Fitting an antibody to a bacterial cold-shock domain

A tryptophan sits on one strand of the target, a bacterial cold-shock domain (CSD) protein, in an aromatic patch bordered by charged residues. The binder is an antibody Fv. Every structure and outcome here comes from prediction, and none has been measured.

Target: MYGLLAIFWSLGFLSIIGYVYGRKIKRNFRGETGTIKWFDPSKGYGFLIRDKGGDLFVHLRSVQSQDRRKLKENTRVRFSVENTEKGPQAENIKII

Starting design: VH: EVQLVESGGGLVQPGKSLKLSCEASGFTVGNYEMHWVRQAPGRGLESVAYISQNSAIIKYADAVKGRFTVSRDNAKNLLFLQMNILKSEDTAMYYCARLNIPRNYWGQGTMVTVSS VL: DIQMTQSPSSLPASLGDRVTINCQASQDIGLNVNWYQQKPGKAPKLLIYYASYLNDGVPSRFSGSGSGRDSSFTISSLESEDIGSYYCQQTAQHLETFGPGTKLEIK

In silico complex, binder last:
């Protein structure tokens, strides 16, 4: 009895660990890289160019407050892409 | 200040080749995707070629695929367009451009005339 | 490639008119459309980016709107210096293609 229950709990635990690590890995690999072309904290937005090419809108809220003054032209960043009613926007921007 | 200066245009016979150059100053060209755009006399703007910062992504208009090759030398701040097997419909003013939002920069253009 | 169409191709108008130019993409481009003005013998000038953002130094009589496949560009009251050719451009994917243009003329 306990041996079968231990096996089922171990498989369930390993499945949860694999799922959690898989999601963390996917989140990290889904991050894109690009280069800040222009960002103005006083206007509340800017643009980056994706390494894939194309401009992507950057809203002030997508940048941590300590980084907002560091987003100069040519700053390298990692980000995710969120589809909005206004089209794709950069989210979770991190300086790399 | 940012400047883009095209060169290498001229009068050529159909079937011949030309190589256009674009010299960038006032910015590091390697940080930007770059474009070649052409405009035939009296006609509209036509994108010709796109090249990403590290040349990993290159795209061409259907009309020039297999005949034109875009390249860049980021160390020298140069962009190139090799044009082979030129046709009369390639006659146009050729611009190199940095078309990123919100600051666009265009060169003065170099004229390519393909005529027998 | 995303094809861009533009209407009208030629637009005669009087000073003070409200002028509207339409642009349509062959697929959904969201807000990834720019509008350019070109004067004869000059390089194009970016007026509107990301569908509706007015570039620095562009008069407020210019505006843009639209999303998805359809975009429009409006001059609220035409002035003589607005004469020229106008182009939309999609920026959703490479190659970033232009519309065929609209020639704006005074009647």
């Amino acid at each position: 009895m306990y041996g079968l229950l231990a096996i089922f709990w171990s498989l369930g635990f390993l499945s949860i660990i694999g799922y959690v690590y898989g999601r963390k890995i996917k989140r990290n690999f889904r991050g894109e890289t690009g280069t800040i072309k222009w960002f103005d904290p006083s206007k509340g937005y800017g643009f980056l160019i994706r390494d894939k090419g194309g401009d992507l809108f950057v809203h002030l809220r997508s940048v941590q407050s300590q980084d907002r003054r560091k987003l100069k032209e040519n700053t390298r960043v990692r980000f995710s892409v969120e589809n909005t009613e206004k089209g794709p926007q950069a989210e979770n921007i991190k300086i790399i | 200040e940012v400047q883009l200066v095209e060169s290498g245009g001229g009068l050529v016979q159909p079937g011949k080749s030309l190589k256009l150059s674009c010299e960038a100053s006032g910015f590091t060209v390697g940080n930007y995707e770059m474009h070649w755009v052409r405009q035939a006399p009296g006609r509209g703007l036509e994108s010709v070629a796109y090249i990403s910062q590290n040349s990993a992504i290159i795209k061409y208009a259907d009309a020039v695929k297999g005949r034109f090759t875009v390249s860049r030398d980021n160390a020298k701040n140069l962009l190139f367009l090799q044009m082979n097997i030129l046709k009369s419909e390639d006659t146009a003013m050729y611009y190199c451009a940095r078309l990123n939002i919100p600051r666009n920069y265009w060169g003065q253009g170099t004229m390519v005339t393909v005529s027998s | 490639d995303i094809q861009m169409t533009q209407s009208p191709s030629s637009l005669p108008a009087s000073l003070g008119d409200r002028v509207t130019i339409n642009c349509q993409a062959s697929q959904d481009i969201g807000l990834n459309v720019n509008w350019y003005q070109q004067k004869p013998g000059k390089a194009p000038k970016l007026l509107i980016y990301y569908a509706s953002y007015l570039n620095d130094g562009v008069p407020s009589r210019f505006s843009g709107s639209g999303s998805g496949r359809d975009s429009s560009f409006t001059i609220s009251s035409l002035e003589s210096e607005d004469i020229g050719s106008y182009y939309c451009q999609q920026t959703a994917q490479h190659l970033e293609t232009f519309g065929p243009g609209t020639k704006l003329e005074i009647k």

Numbering runs sequentially along each chain. Antibody residues are marked heavy or light, and unmarked residues belong to the target. Each variant is built on and compared with the incumbent, the best design so far.

What does light N32Y do in CDR-L1, where the asparagine only grazes the target's P88? The result is a large predicted gain, and the variant becomes the incumbent. The tyrosine lies against L56, G87 and P88 and hydrogen-bonds to the backbone of F57 and P88. Its ring probably fills space that asparagine cannot reach, while its hydroxyl anchors it.

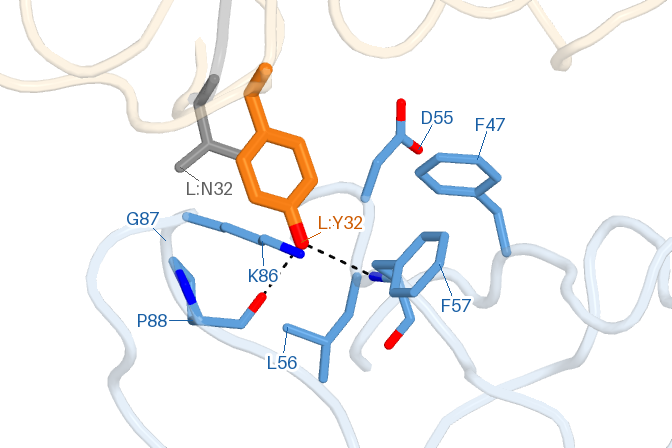
Light N32Y near the target's L56, F57, G87 and P88, with the old side chain gray, the new one orange and target residues blue. Here and below, any dashes link polar atoms that lie close in one sampled model; the discussion ignores those that don't recur across predictions.

How do heavy I101L and light Y53F fare together? In CDR-H3, the isoleucine rests on W38 and F47, its backbone bonded to W38; in CDR-L2, the tyrosine rests on Y45. The pair is computed to be favorable, and both are carried forward. The leucine contacts F47 and D55, with a backbone bond to D55, and the phenylalanine spans Y45 and F57. Both plausibly suit this aromatic surface, but neither can be credited alone.

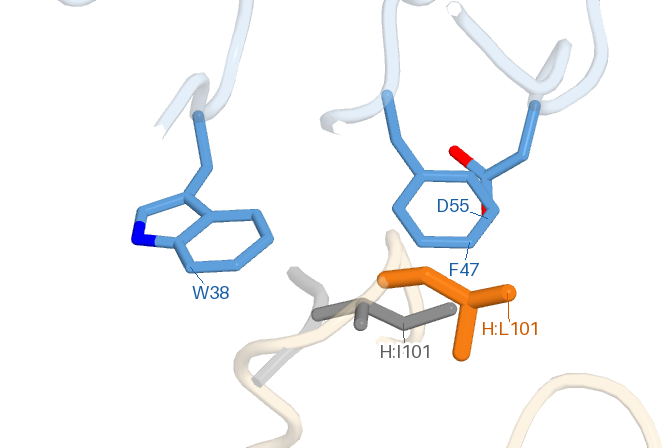
Heavy I101L beside the target's W38, F47 and D55.

What about heavy Y50L with heavy N100K? The CDR-H2 tyrosine brushes G53 and G54, while the asparagine touches I49 and hydrogen-bonds to D55. A large predicted loss follows. The leucine makes no lasting contact, and the lysine turns to K37 and forms a salt bridge with E73. That new charge pair apparently cannot offset the lost bond to D55 and weakened CDR-H1 contacts, though the leucine may share the blame.

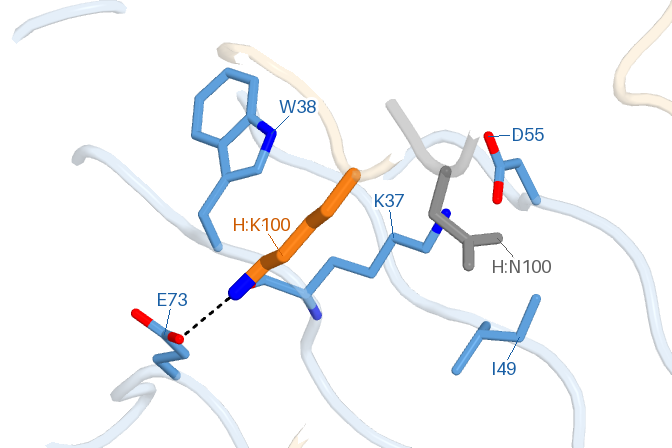
Heavy N100K among the target's K37, I49, D55 and E73.

Next is heavy Y32T: what happens when threonine replaces the CDR-H1 tyrosine that lies against K37 and hydrogen-bonds to E73? The change is computed to be unfavorable. Threonine only skims E73 and N74, and heavy N31 loses its backbone bond to K37. The side chain is probably too short for either of the tyrosine's jobs.

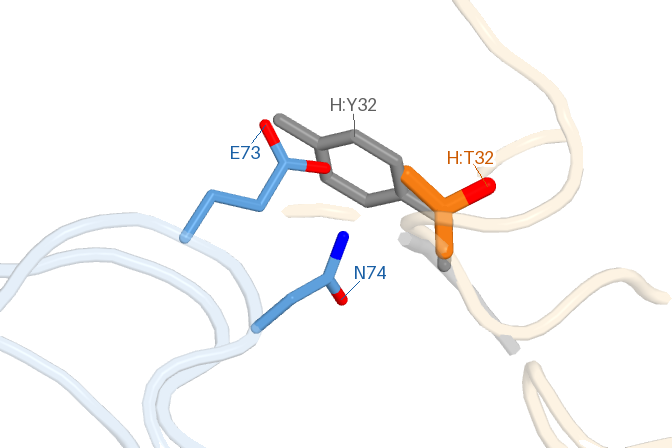
Heavy Y32T near the target's E73 and N74, with the old binder laid onto the new pose.

How does heavy Q53S play out, given that this CDR-H2 glutamine scarcely meets I49 and R50? It brings a predicted loss. Serine has no stable contact with the target. The glutamine's reach may matter, but such faint contacts explain little.

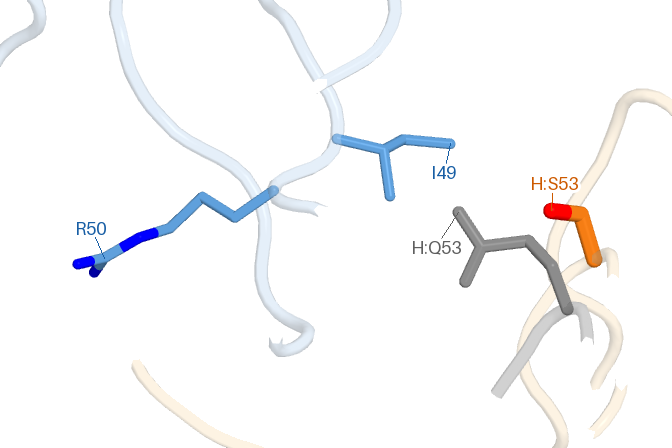
Heavy Q53S near the target's I49 and R50.

With heavy Y32Q, how does glutamine do in place of the tyrosine that touches K37 and E73? This is computed to be unfavorable. The hydrogen bond to E73 survives, but the packing on K37 disappears. The polar bond alone seems insufficient without a ring against the lysine's hydrocarbon stem.

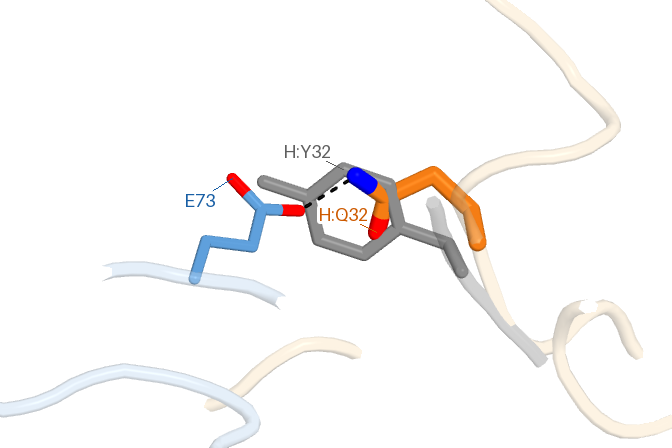
Heavy Y32Q beside the target's E73, with the old binder laid onto the new pose.

What comes of light L31W plus light H94Y? The leucine lies on K86, backbone bonded to backbone, and the CDR-L3 histidine touches G53 and bonds to the backbone of G54. Together they give a predicted loss. Tryptophan merely repeats the leucine's contacts, while tyrosine touches I49 and G53 but drops the G54 bond. Heavy N31 and heavy Y32 also lose their hold on K37, so the added bulk may disturb the wider fit.

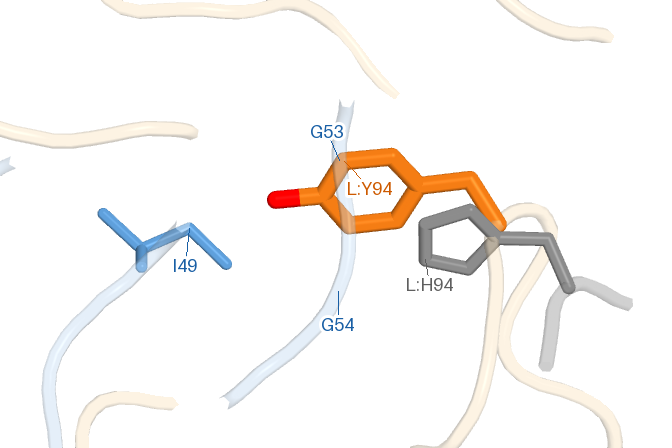
Light H94Y near the target's I49, G53 and G54.

What if heavy L101P accompanies light Y32N? The leucine contacts F47 and bonds through its backbone to D55; the tyrosine covers G87 and P88 and bonds to the backbone of F57 and P88. The combination is computed to be strongly unfavorable, and the pose shifts. Proline's backbone bonds to W38 instead, and the asparagine meets G54 and D55. Undoing the earlier tyrosine probably hurts, as may proline's lack of a backbone NH.

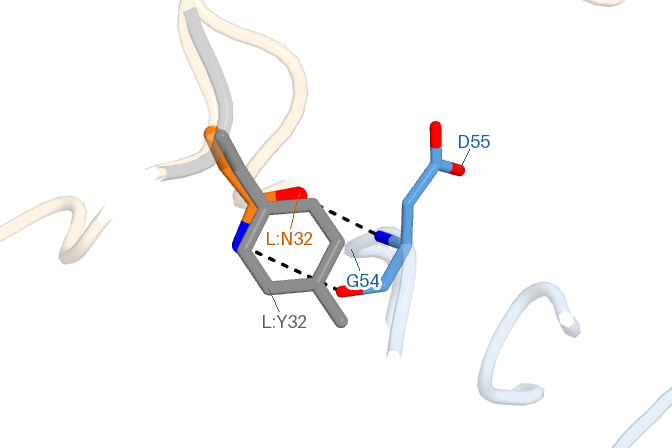
Light Y32N near the target's G54 and D55, with the old binder laid onto the new pose.

How does heavy Y50L fare alongside heavy L101W? The tyrosine lightly touches G53 and G54, and the leucine sits on F47 and D55. The answer is a predicted loss. Heavy L50 finds no steady partner, while the tryptophan contacts K37, W38 and D55 but leaves F47. The ring may be too big for the leucine's place, although the two effects cannot be separated.

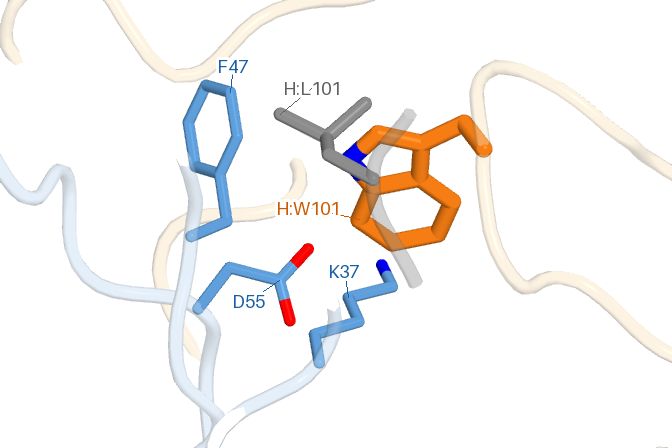
Heavy L101W among the target's K37, F47 and D55.

What does heavy R103F do, where the CDR-H3 arginine just reaches W38? Predicted binding is essentially unchanged, and the incumbent stays. Phenylalanine settles against W38 and heavy Q53 gains a bond to the backbone of R50, but light H94 loses its bond to G54. These effects may cancel.

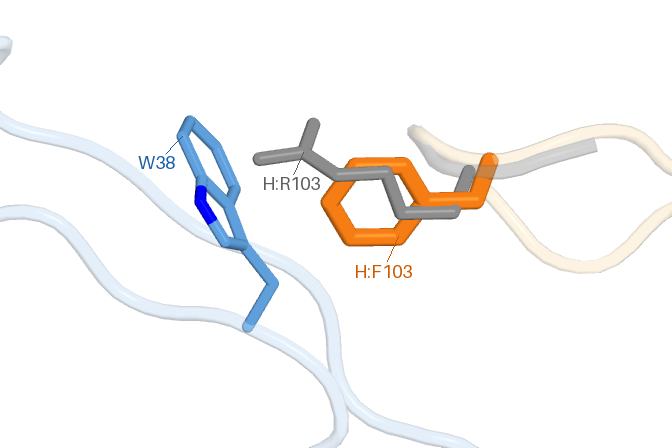
Heavy R103F beside the target's W38.

What follows from light T91S and light Q93T, at CDR-L3 positions with no sustained target contact? They yield a predicted gain, and both join the incumbent. Neither new residue holds the target either. Elsewhere, heavy Y32 adds packing on I49, heavy Q53 bonds to the backbone of R50, and light H94 moves its backbone partner from G54 to K52. The smaller side chains may let the loops settle differently, but direct contacts offer no explanation.

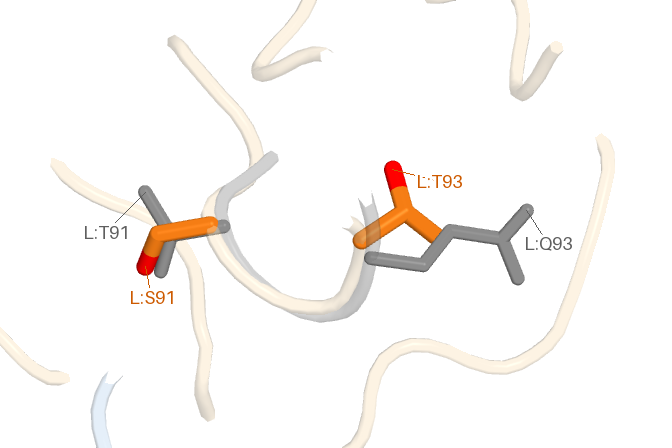
Light T91S and light Q93T, with no target residue close enough to draw.

How about heavy E33F with heavy L99T? The CDR-H1 glutamate bonds to the backbone of G54 while sitting near the like-charged D55, which the leucine grazes. The predicted loss is large, and the pose moves. Phenylalanine lands on I49, the threonine's backbone bonds to K37, and heavy Y32 leaves both K37 and I49. The glutamate's bond may be worth more than relief from charge repulsion, though the threonine could also contribute.

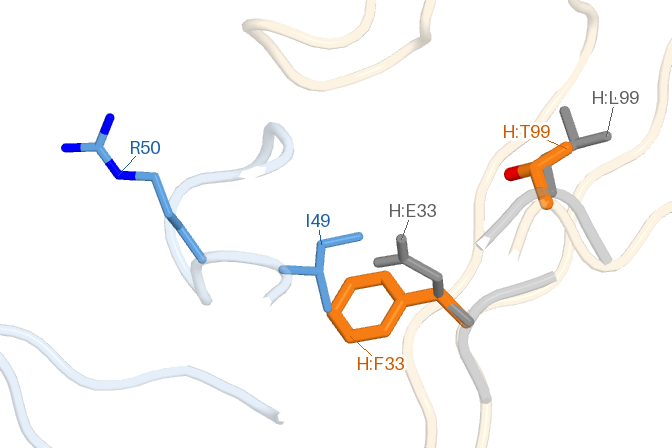
Heavy E33F and heavy L99T near the target's I49 and R50, with the old binder laid onto the new pose.

What is the effect of heavy Y32S, now that the tyrosine touches I49 as well as K37 and E73? It is computed to be highly unfavorable. Serine hardly reaches E73, and the antibody shifts, losing bonds to K37, G54 and R50. As with threonine and glutamine, the missing ring is the likely cause.

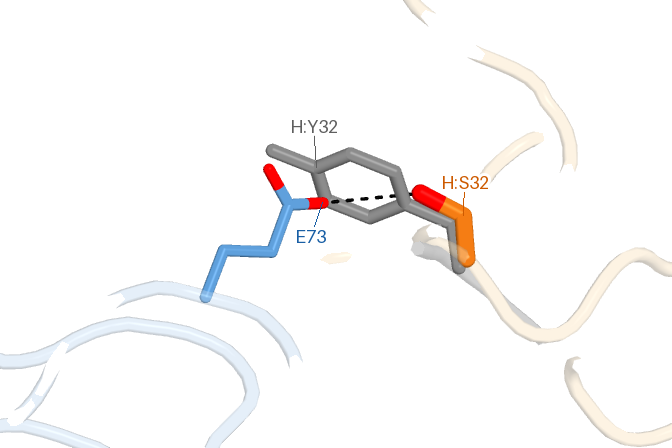
Heavy Y32S near the target's E73, with the old binder laid onto the new pose.

What happens when heavy E33F is paired with heavy Q53S, replacing residues that bond to the backbone of G54 and R50 respectively? A large predicted loss results, with a shifted pose. Both bonds vanish, and phenylalanine again takes I49 as heavy Y32 leaves it. The serine was already unfavorable alone, but the repeated pattern suggests that the new ring displaces its neighbor.

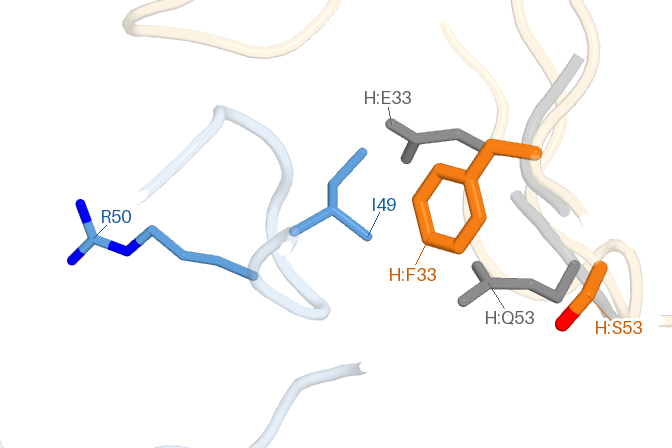
Heavy E33F and heavy Q53S near the target's I49 and R50, with the old binder laid onto the new pose.

And heavy Y32S with heavy N54D? The tyrosine engages K37, I49 and E73, whereas the CDR-H2 asparagine has no regular partner. This variant is computed to be strongly unfavorable. The pose shifts, serine only brushes E73, and aspartate makes no steady contact. Heavy E33 gains a salt bridge with K37, but losing the tyrosine is probably enough to explain the outcome.

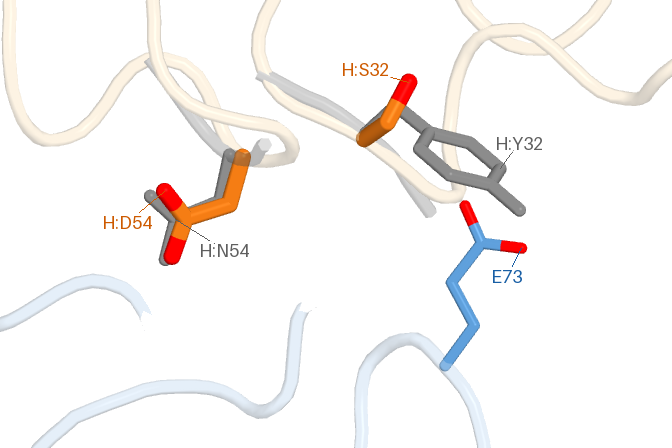
Heavy Y32S and heavy N54D near the target's E73, with the old binder laid onto the new pose.

The best design carries heavy I101L and light N32Y, Y53F, T91S and Q93T. It shows a large predicted gain over the start, with a confidently modelled interface.

Final design: VH: EVQLVESGGGLVQPGKSLKLSCEASGFTVGNYEMHWVRQAPGRGLESVAYISQNSAIIKYADAVKGRFTVSRDNAKNLLFLQMNILKSEDTAMYYCARLNLPRNYWGQGTMVTVSS VL: DIQMTQSPSSLPASLGDRVTINCQASQDIGLYVNWYQQKPGKAPKLLIYYASFLNDGVPSRFSGSGSGRDSSFTISSLESEDIGSYYCQQSATHLETFGPGTKLEIK

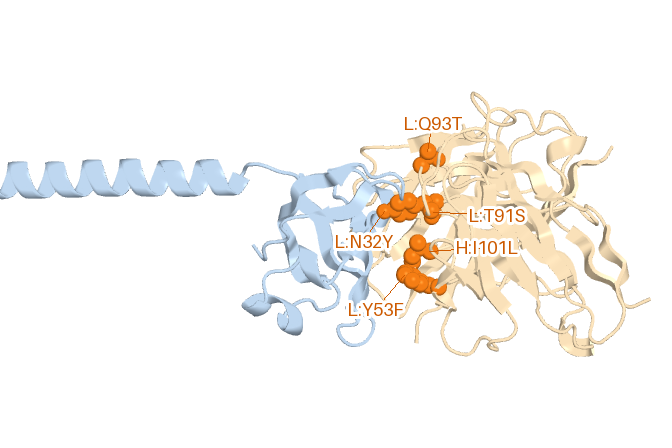
The final complex, with the target pale blue, the binder pale orange and the changed side chains as orange spheres.

For this target, the predictions most clearly favor tyrosine at position 32 of both chains, each combining ring packing with hydrogen bonding: light against G87 and P88, heavy against K37, I49 and E73. The aromatic patch of W38, Y45, F47 and F57 is covered by compact nonpolar heavy L101 and P102 and the rings of light Y49, Y50 and F53. Polar side chains serve the rest, with heavy N100 bonding to D55, heavy E33, heavy Q53 and light H94 bonding to target backbone, and light D56 pairing with K43. Smaller residues at light 91 and 93 are favored as a pair.

The predictions argue against giving up the heavy Y32 ring or shortening heavy Q53. Phenylalanine at heavy 33, leucine at heavy 50, lysine at heavy 100, proline or tryptophan at heavy 101, and bulkier residues at light 31 and 94 also call for caution, though they were tested only in combinations.